# A minibinder against a putative acetyltransferase from Halolamina salifodinae

The target was a putative acetyltransferase from Halolamina salifodinae, possibly a single domain of the full protein. Its binding site spanned several strands and the helices and loops around them, mixing aromatic, aliphatic and charged side chains.

Target sequence: MVILRAARDDDTPQLTEVRTSTLRERASGSYSESELAAIAPKNPDPDRGSGTIQNESFDVIVAQDDGILGFGVVHPSDCQIHGLYVKPEATGEGVGTALLEELEQRCRETGSESLFALATLNAAPFYLKRGYEKISERTISEEPEIPVIHVEKSFAEE

The starting binder had 63 residues: SVEAERALRARMSELAIRPGGLAEAERVYEEARKDPGLRDEAERLIQFVKDKVQAAKEFLPAN

Modelled complex:
């Protein structure tokens, strides 16, 4: 049974592993090794994310079965999804959709009119299928510049 | 003014996701804090930008 829960600080090694493996598995066809090394280094700091997990302005939500299957990161007041990662072996089981819907609900609860993400090139279709629209192409860093798709969903029925 | 605060908020929100935006946000903050009517909002917004930039380093891009 998959459950959703708030991340704990001691989750960071597992979250880092899930993020790194997901990006390298799923985004490798869309990004060069130089770009992957910038966003998903092979030897990441296992405490990556600790500051944001402890920051009350962000919600970090974990999807768990026997172990962590995936997680999502949202800033509900600004309604930006910062991350959404599902283990490759858990793909196709609705975990990504369940996480996305939870992050959307957190934004709806703040009264926000919309929600956006800066999606990897390979993940843009996932968001488009779920009511997001492509707003623009942009970058998220400077050396190397990492191309992403700005996608946004309007909460028109709130 | 309400319009000045709204404009500052919009500018800081864009800078929070733009590459290199923190340096510009710090300059915008230093100018905005000179106006007593904007100082409290400027303080909140520079912290917001710093938090978003930190989270971007940890978790962007969204997959």
């Amino acid at each position: 049974m998959v459950i959703l829960r708030a991340a704990r600080d001691d989750d960071t090694p597992q979250l880092t592993e899930v993020r790194t493996s997901t990006l390298r598995e799923r985004a490798s066809g869309s990004y060069s090794e130089s770009e992957l090394a910038a966003i998903a280094p092979k030897n990441p700091d296992p405490d990556r994310g600790s500051g944001t997990i402890q920051n009350e302005s962000f919600d970090v939500i974990v999807a768990q079965d026997d172990g962590i299957l995936g997680f999502g990161v949202v800033h509900p007041s600004d309604c930006q999804i910062h991350g959404l990662y599902v283990k490759p072996e858990a793909t196709g089981e609705g975990v990504g959709t369940a996480l996305l819907e939870e992050l959307e609900q957190r934004c709806r609860e703040t009264g926000s009119e919309s929600l956006f993400a800066l999606a990897t090139l390979n993940a843009a279709p996932f968001y488009l299928k779920r009511g997001y629209e492509k707003i623009s192409e942009r970058t998220i860093s400077e050396e190397p510049e990492i191309p992403v798709i700005h996608v946004e969903k309007s909460f028109a029925e709130e | 003014s309400v319009e000045a605060e709204r404009a500052l908020r919009a500018r800081m929100s864009e800078l929070a996701i733009r590459p290199g935006g923190l340096a510009e946000a710090e300059r915008v903050y230093e100018e905005a804090r000179k106006d007593p009517g904007l100082r409290d909002e400027a303080e909140r917004l520079i912290q917001f930008v710093k938090d978003k930039v930190q989270a971007a380093k940890e978790f962007l891009p969204a997959n």

The binder reached the site with its first helix and the loop after it, its third helix, and its C-terminal tail. Each design made one mutation in the working design, the best found up to that point, and was compared with it. All structures were modelled, so every binding effect described here is a prediction.

## The third helix and the start of the tail

L60W was predicted to be damaging. In the binder's tail, Leu60 had rested against target His82 and Ile140 while its backbone hydrogen-bonded to Arg19. Tryptophan kept the Arg19 bond and the Ile140 contact but lost His82, as did binder Phe59. The large indole probably fitted poorly here, and leucine stayed.

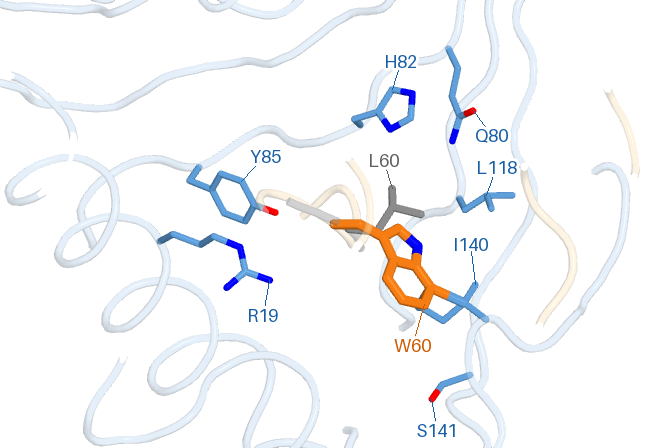
L60W near target Arg19, His82 and Ile140, with the old side chain in gray, the new one in orange and target residues in blue. Each close-up shows one of several predicted models, with close polar atoms joined by dashes; the text goes by what most predictions agree on, which may be fewer bonds.

With K52R, predicted binding was much weaker. Lys52, on the binder's third helix, had lain against target His75 and His82, formed a salt bridge with Asp78 and hydrogen-bonded to Gln80. Arginine preserved the charge, yet the binder could no longer be placed reliably, leaving no contacts to interpret. The mutation was dropped.

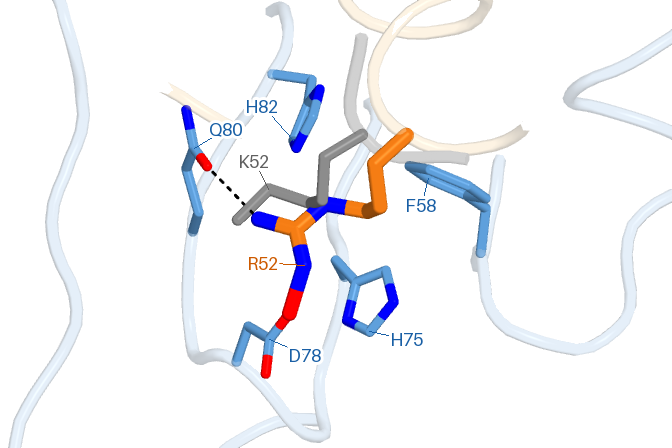
K52R with target His75, Asp78, Gln80 and His82.

F59N was predicted to destabilize the complex. At the end of the same helix, binder Phe59 had nestled among target Gly49, Thr52, Phe71, Val73 and His82. Asparagine added hydrogen bonds to Thr52 and, through its backbone, Arg19, but gave up Gly49 and Phe71. Polar bonds apparently could not replace a ring in this partly hydrophobic pocket, so phenylalanine remained.

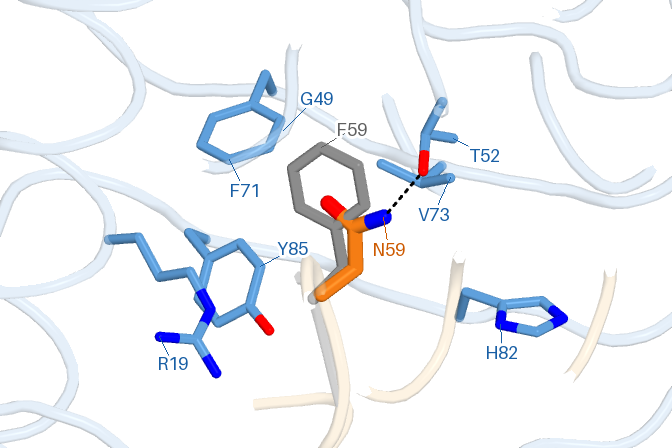
F59N among target Arg19, Gly49, Thr52, Phe71, Val73 and His82.

L60G made the modelled interaction stronger. Glycine kept the backbone bond to target Arg19 while surrendering leucine's contacts with His82 and Ile140, and binder Phe59 also left His82. These losses do not explain a gain, but glycine's conformational freedom may have let the tail settle with less strain. L60G entered the working design.

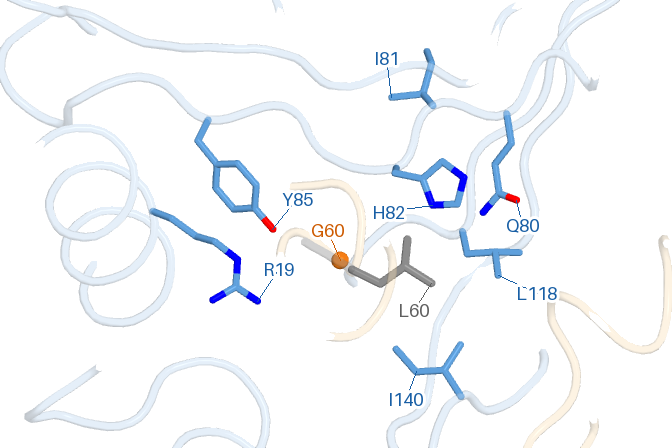
L60G beside target Arg19, His82 and Ile140.

E58K was predicted to be severely damaging. Binder Glu58, late in the third helix, had touched target Gly49 and hydrogen-bonded to Thr52, with its backbone bonded to Arg48. The lysine version yielded no trustworthy binding arrangement and was discarded. A positive charge near Arg48 may have been repelled, although there were no reliable contacts to confirm this.

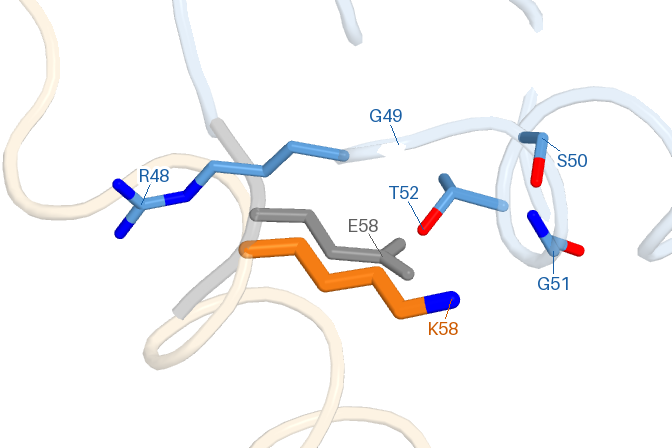
E58K near target Arg48, Gly49 and Thr52.

Predicted binding fell sharply with P61Y. In the binder's tail, Pro61 had sat against target Ile39, Thr120 and Ile140, with a backbone bond to Tyr85. Tyrosine retained these apart from Thr120. It also removed proline's backbone constraint and added bulk, either of which could have unsettled the tail. Proline was kept.

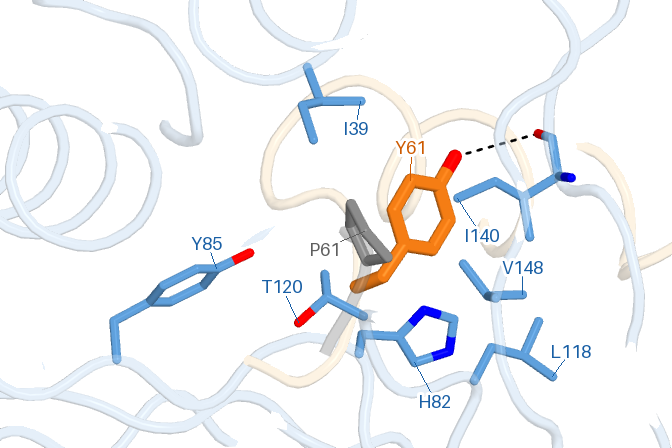
P61Y with target Ile39, Tyr85, Thr120 and Ile140.

E58Q was predicted to be tolerated, with essentially no change. Glutamine reproduced the binder glutamate's interactions with target Arg48, Gly49 and Thr52. This suggested that a negative charge was dispensable as long as the side chain could still hydrogen-bond to Thr52. The working design retained Glu58.

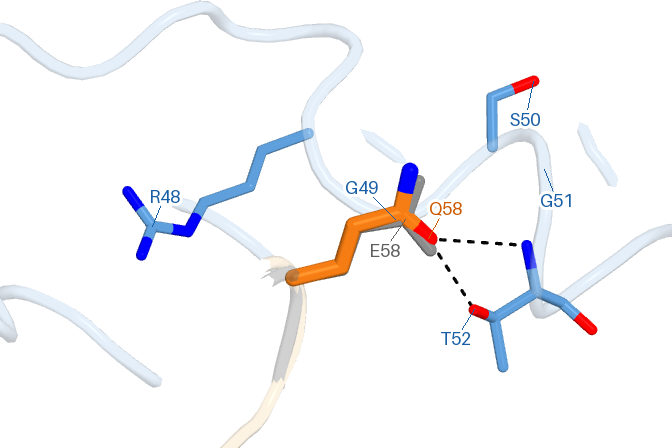
E58Q alongside target Arg48, Gly49 and Thr52.

A55M was predicted to destabilize the complex greatly. Ala55, on the binder's third helix, had fitted against target Phe58 and His82. Methionine kept both and reached Thr52 as well. A methyl group was probably all this space comfortably held, with the longer chain crowding the helix against the target. Alanine stayed.

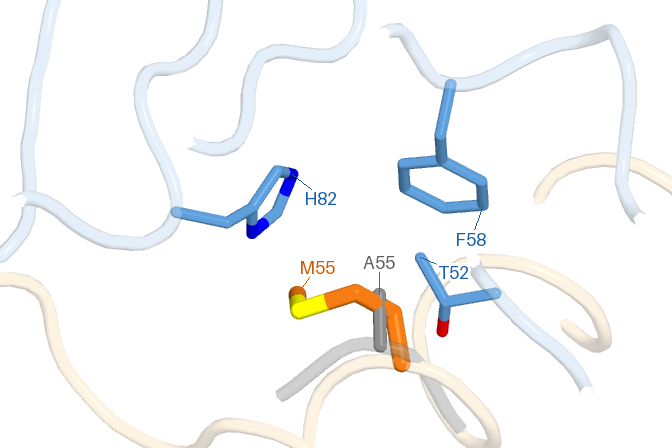
A55M against target Thr52, Phe58 and His82.

For G60Y, the modelled interaction became far weaker. Binder Gly60 had offered only backbone contacts, whereas tyrosine hydrogen-bonded to target Gln80 and touched His82, Leu118 and Ile140. Meanwhile, binder Ile17 lost Leu118. Taken with the leucine and tryptophan results, this implied that a bulky side chain here cost more in crowding or strain than its contacts repaid. Glycine was retained.

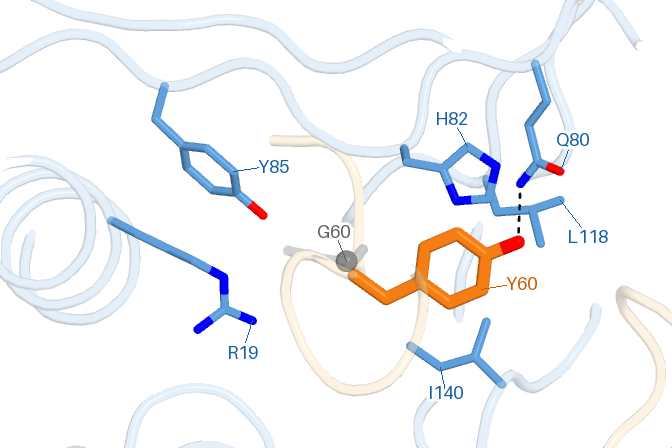
G60Y among target Gln80, His82, Leu118 and Ile140.

E58D was predicted to be advantageous. Aspartate preserved the binder's backbone bond to target Arg48, the Gly49 contact and a hydrogen bond to Thr52. The bond to Thr52's backbone disappeared, as did one between binder Phe59 and target Arg19. The contacts left the gain unexplained, though a shorter side chain may have paid less to hold its position. E58D joined L60G in the working design.

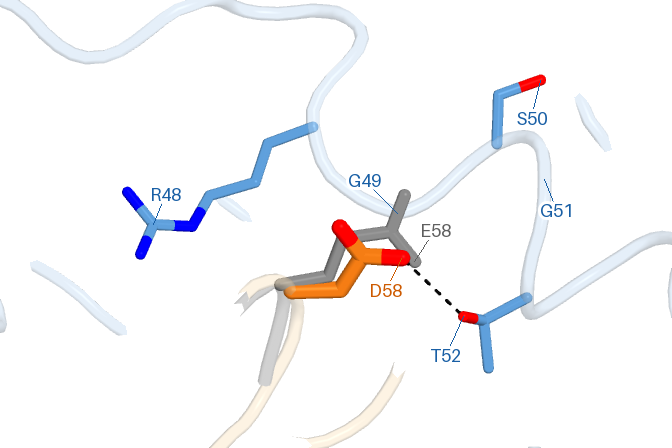
E58D next to target Arg48, Gly49 and Thr52.

## The first helix and the loop after it

R18W weakened predicted binding. In the loop after the binder's first helix, both arginine and tryptophan only grazed target Arg138. The contact changes appeared in the distant tail: Gly60 lost its backbone bond to target Tyr85 and Asn63 its bond to Leu84, while Phe59 and Gly60 gained bonds to target Arg19 and His82, respectively. Any effect was probably indirect, and the mutation was set aside.

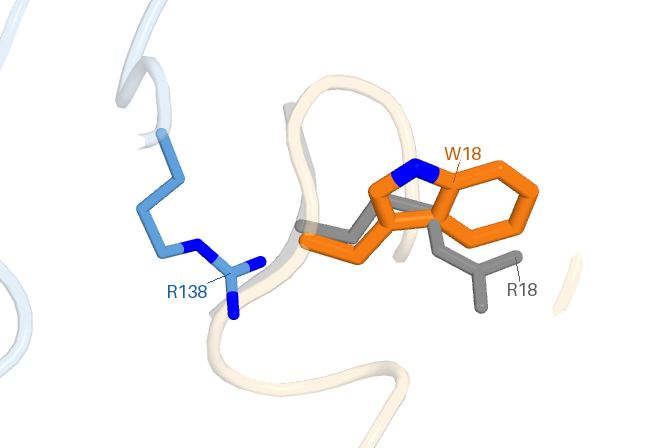
R18W near target Arg138.

S13R was predicted to stabilize the complex. Ser13, on the binder's first helix, had scarcely reached target Asp78. Arginine spanned the gap, forming a salt bridge with that residue and a hydrogen bond to its backbone. These plausibly outweighed a small loss of packing between binder Lys52 and target Gln80. The working design now carried S13R/E58D/L60G.

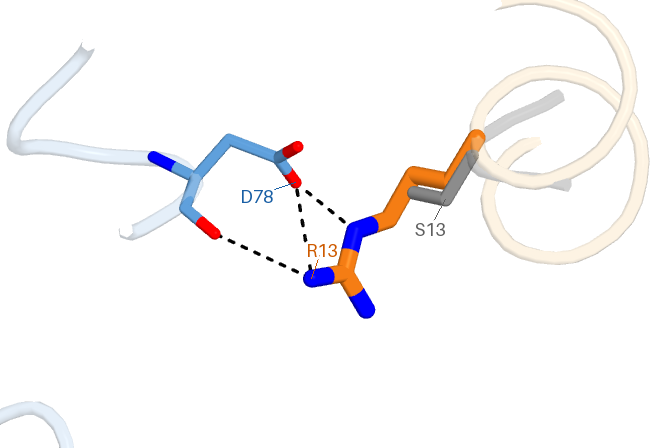
S13R with target Asp78.

## The third helix, the loop and the tail

D51Y left predicted binding about the same. Asp51, on the binder's third helix, had hydrogen-bonded to target Asn55 and touched Phe58. Tyrosine leaned on both without the hydrogen bond, apparently an even exchange of polar bonding for surface contact. Aspartate remained in place.

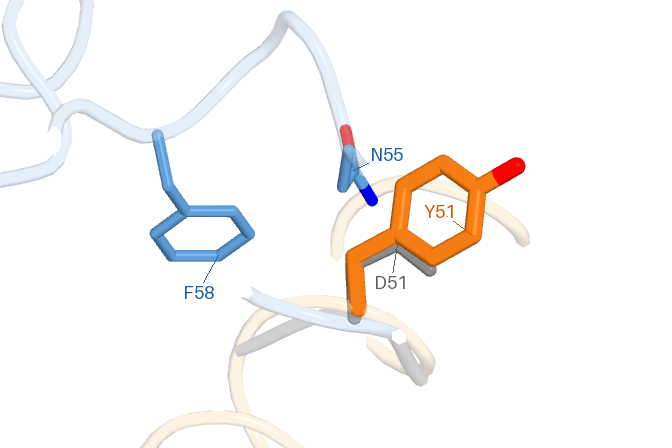
D51Y beside target Asn55 and Phe58.

The modelled interaction weakened with P61H. Histidine kept the backbone bond to target Tyr85 and the Ile140 contact, but exchanged Ile39 and Thr120 for Leu118. Neighboring binder Gly60 lost its bonds to target Arg19 and Tyr85, although Phe59 gained one to Arg19. Like tyrosine, histidine seemed unable to hold the tail as proline did, and it was not adopted.

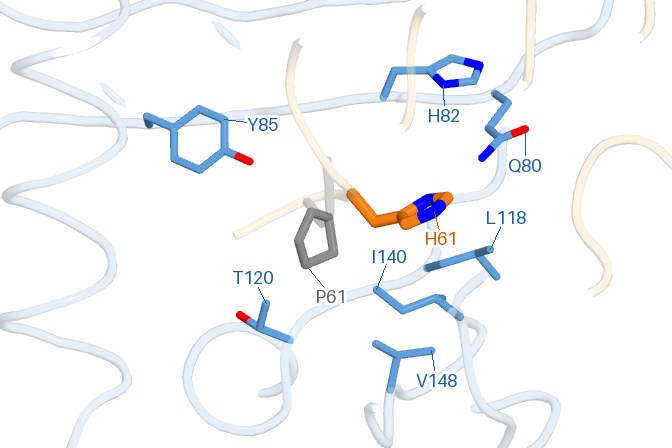
P61H with target Tyr85, Leu118, Thr120 and Ile140.

K52R, now made in the S13R/E58D/L60G background, was predicted to be highly damaging. This time the contacts could be read: arginine kept target Asp78, Gln80 and His82 but lost His75. Binder Arg13 lost its salt bridge to Asp78, and Gly60 its bond to target Tyr85. Competition between the arginines might have contributed, but could not explain the earlier result with Ser13. A poor fit of the broad guanidinium group would account for both, and lysine stayed.

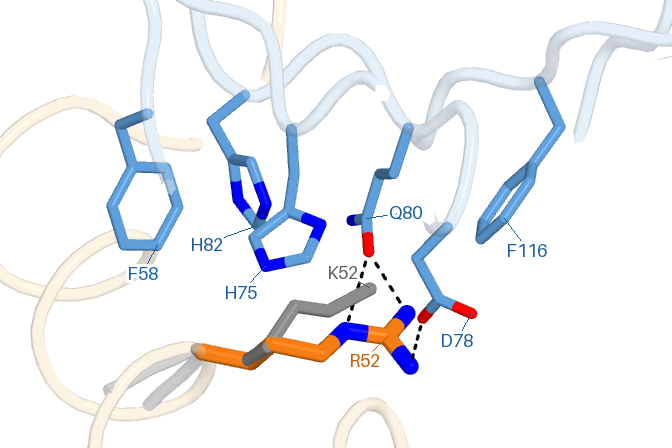
K52R among target His75, Asp78, Gln80 and His82.

R18T was predicted to be neutral. Threonine, like the binder's arginine, made only glancing contact with target Arg138, while adjacent binder Ile17 picked up target Phe116. Position 18 thus seemed to contribute little directly, accepting a small polar residue more readily than tryptophan. Arg18 was kept.

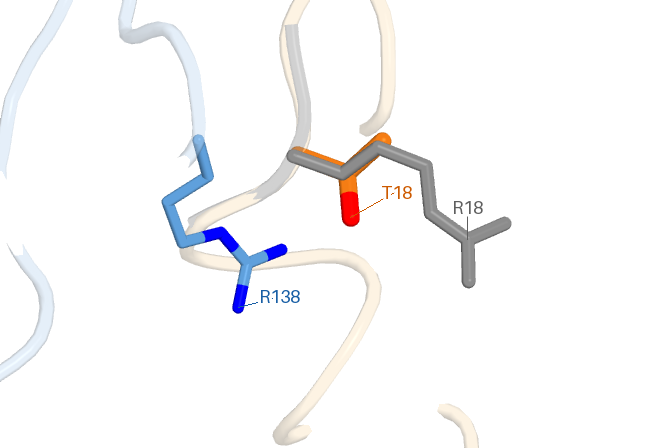
R18T close to target Arg138.

N63I gave weaker predicted binding. The binder's terminal Asn63 had hydrogen-bonded to target Thr120 and Asn122 and rested against Leu23 and Tyr85. Isoleucine replaced all of this with a contact to Ala123, and binder Gly60 lost its bond to target Tyr85. The amide probably anchored the chain end in a way that a hydrocarbon could not, so asparagine was retained.

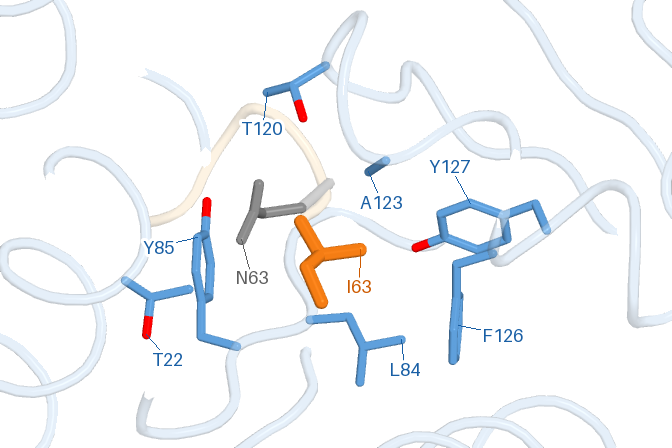
N63I near target Tyr85, Thr120 and Ala123.

## The whole interface

The best design overall carried S13R/E58D/L60G. Its predicted binding was much stronger than that of the starting binder, and its interface was modelled with confidence.

Final sequence: SVEAERALRARMRELAIRPGGLAEAERVYEEARKDPGLRDEAERLIQFVKDKVQAAKDFGPAN

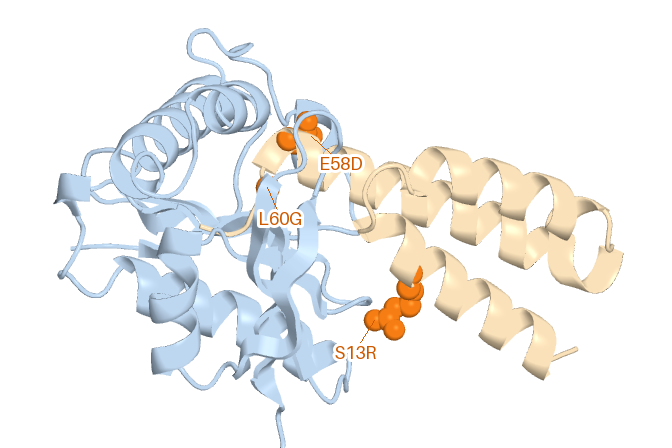
The final complex, with the target in pale blue, the binder in pale orange and the side chains that differ from the start as orange spheres.

The predictions favored a closely fitting third helix. Binder position 52 needed lysine to sit between target His75 and His82 and pair with Asp78, and even arginine was a poor substitute. Position 55 favored small alanine against target Phe58, and position 59 favored phenylalanine against Phe71 and Val73. At position 58, aspartate did best beside target Arg48 and Thr52, glutamate and glutamine were workable, and lysine was one to avoid. Position 51 accepted either aspartate or tyrosine.

In the tail, the models favored glycine at 60, proline at 61 and asparagine at 63. This combination allowed backbone bonds to target Arg19, Tyr85, Leu118 and Thr120, with the terminal residue bonded to Thr120 and Asn122. On the first helix, they favored arginine at 13 to reach target Asp78. Binder Glu14, Ile17, Pro19, Phe48, Lys57 and Ala62 also contacted the target but were never varied.

The predictions argued against added bulk at binder positions 18, 55, 60 and 61, a small polar residue at 59 and a hydrophobic one at 63. At this site, they often favored a compact fit over additional contacts.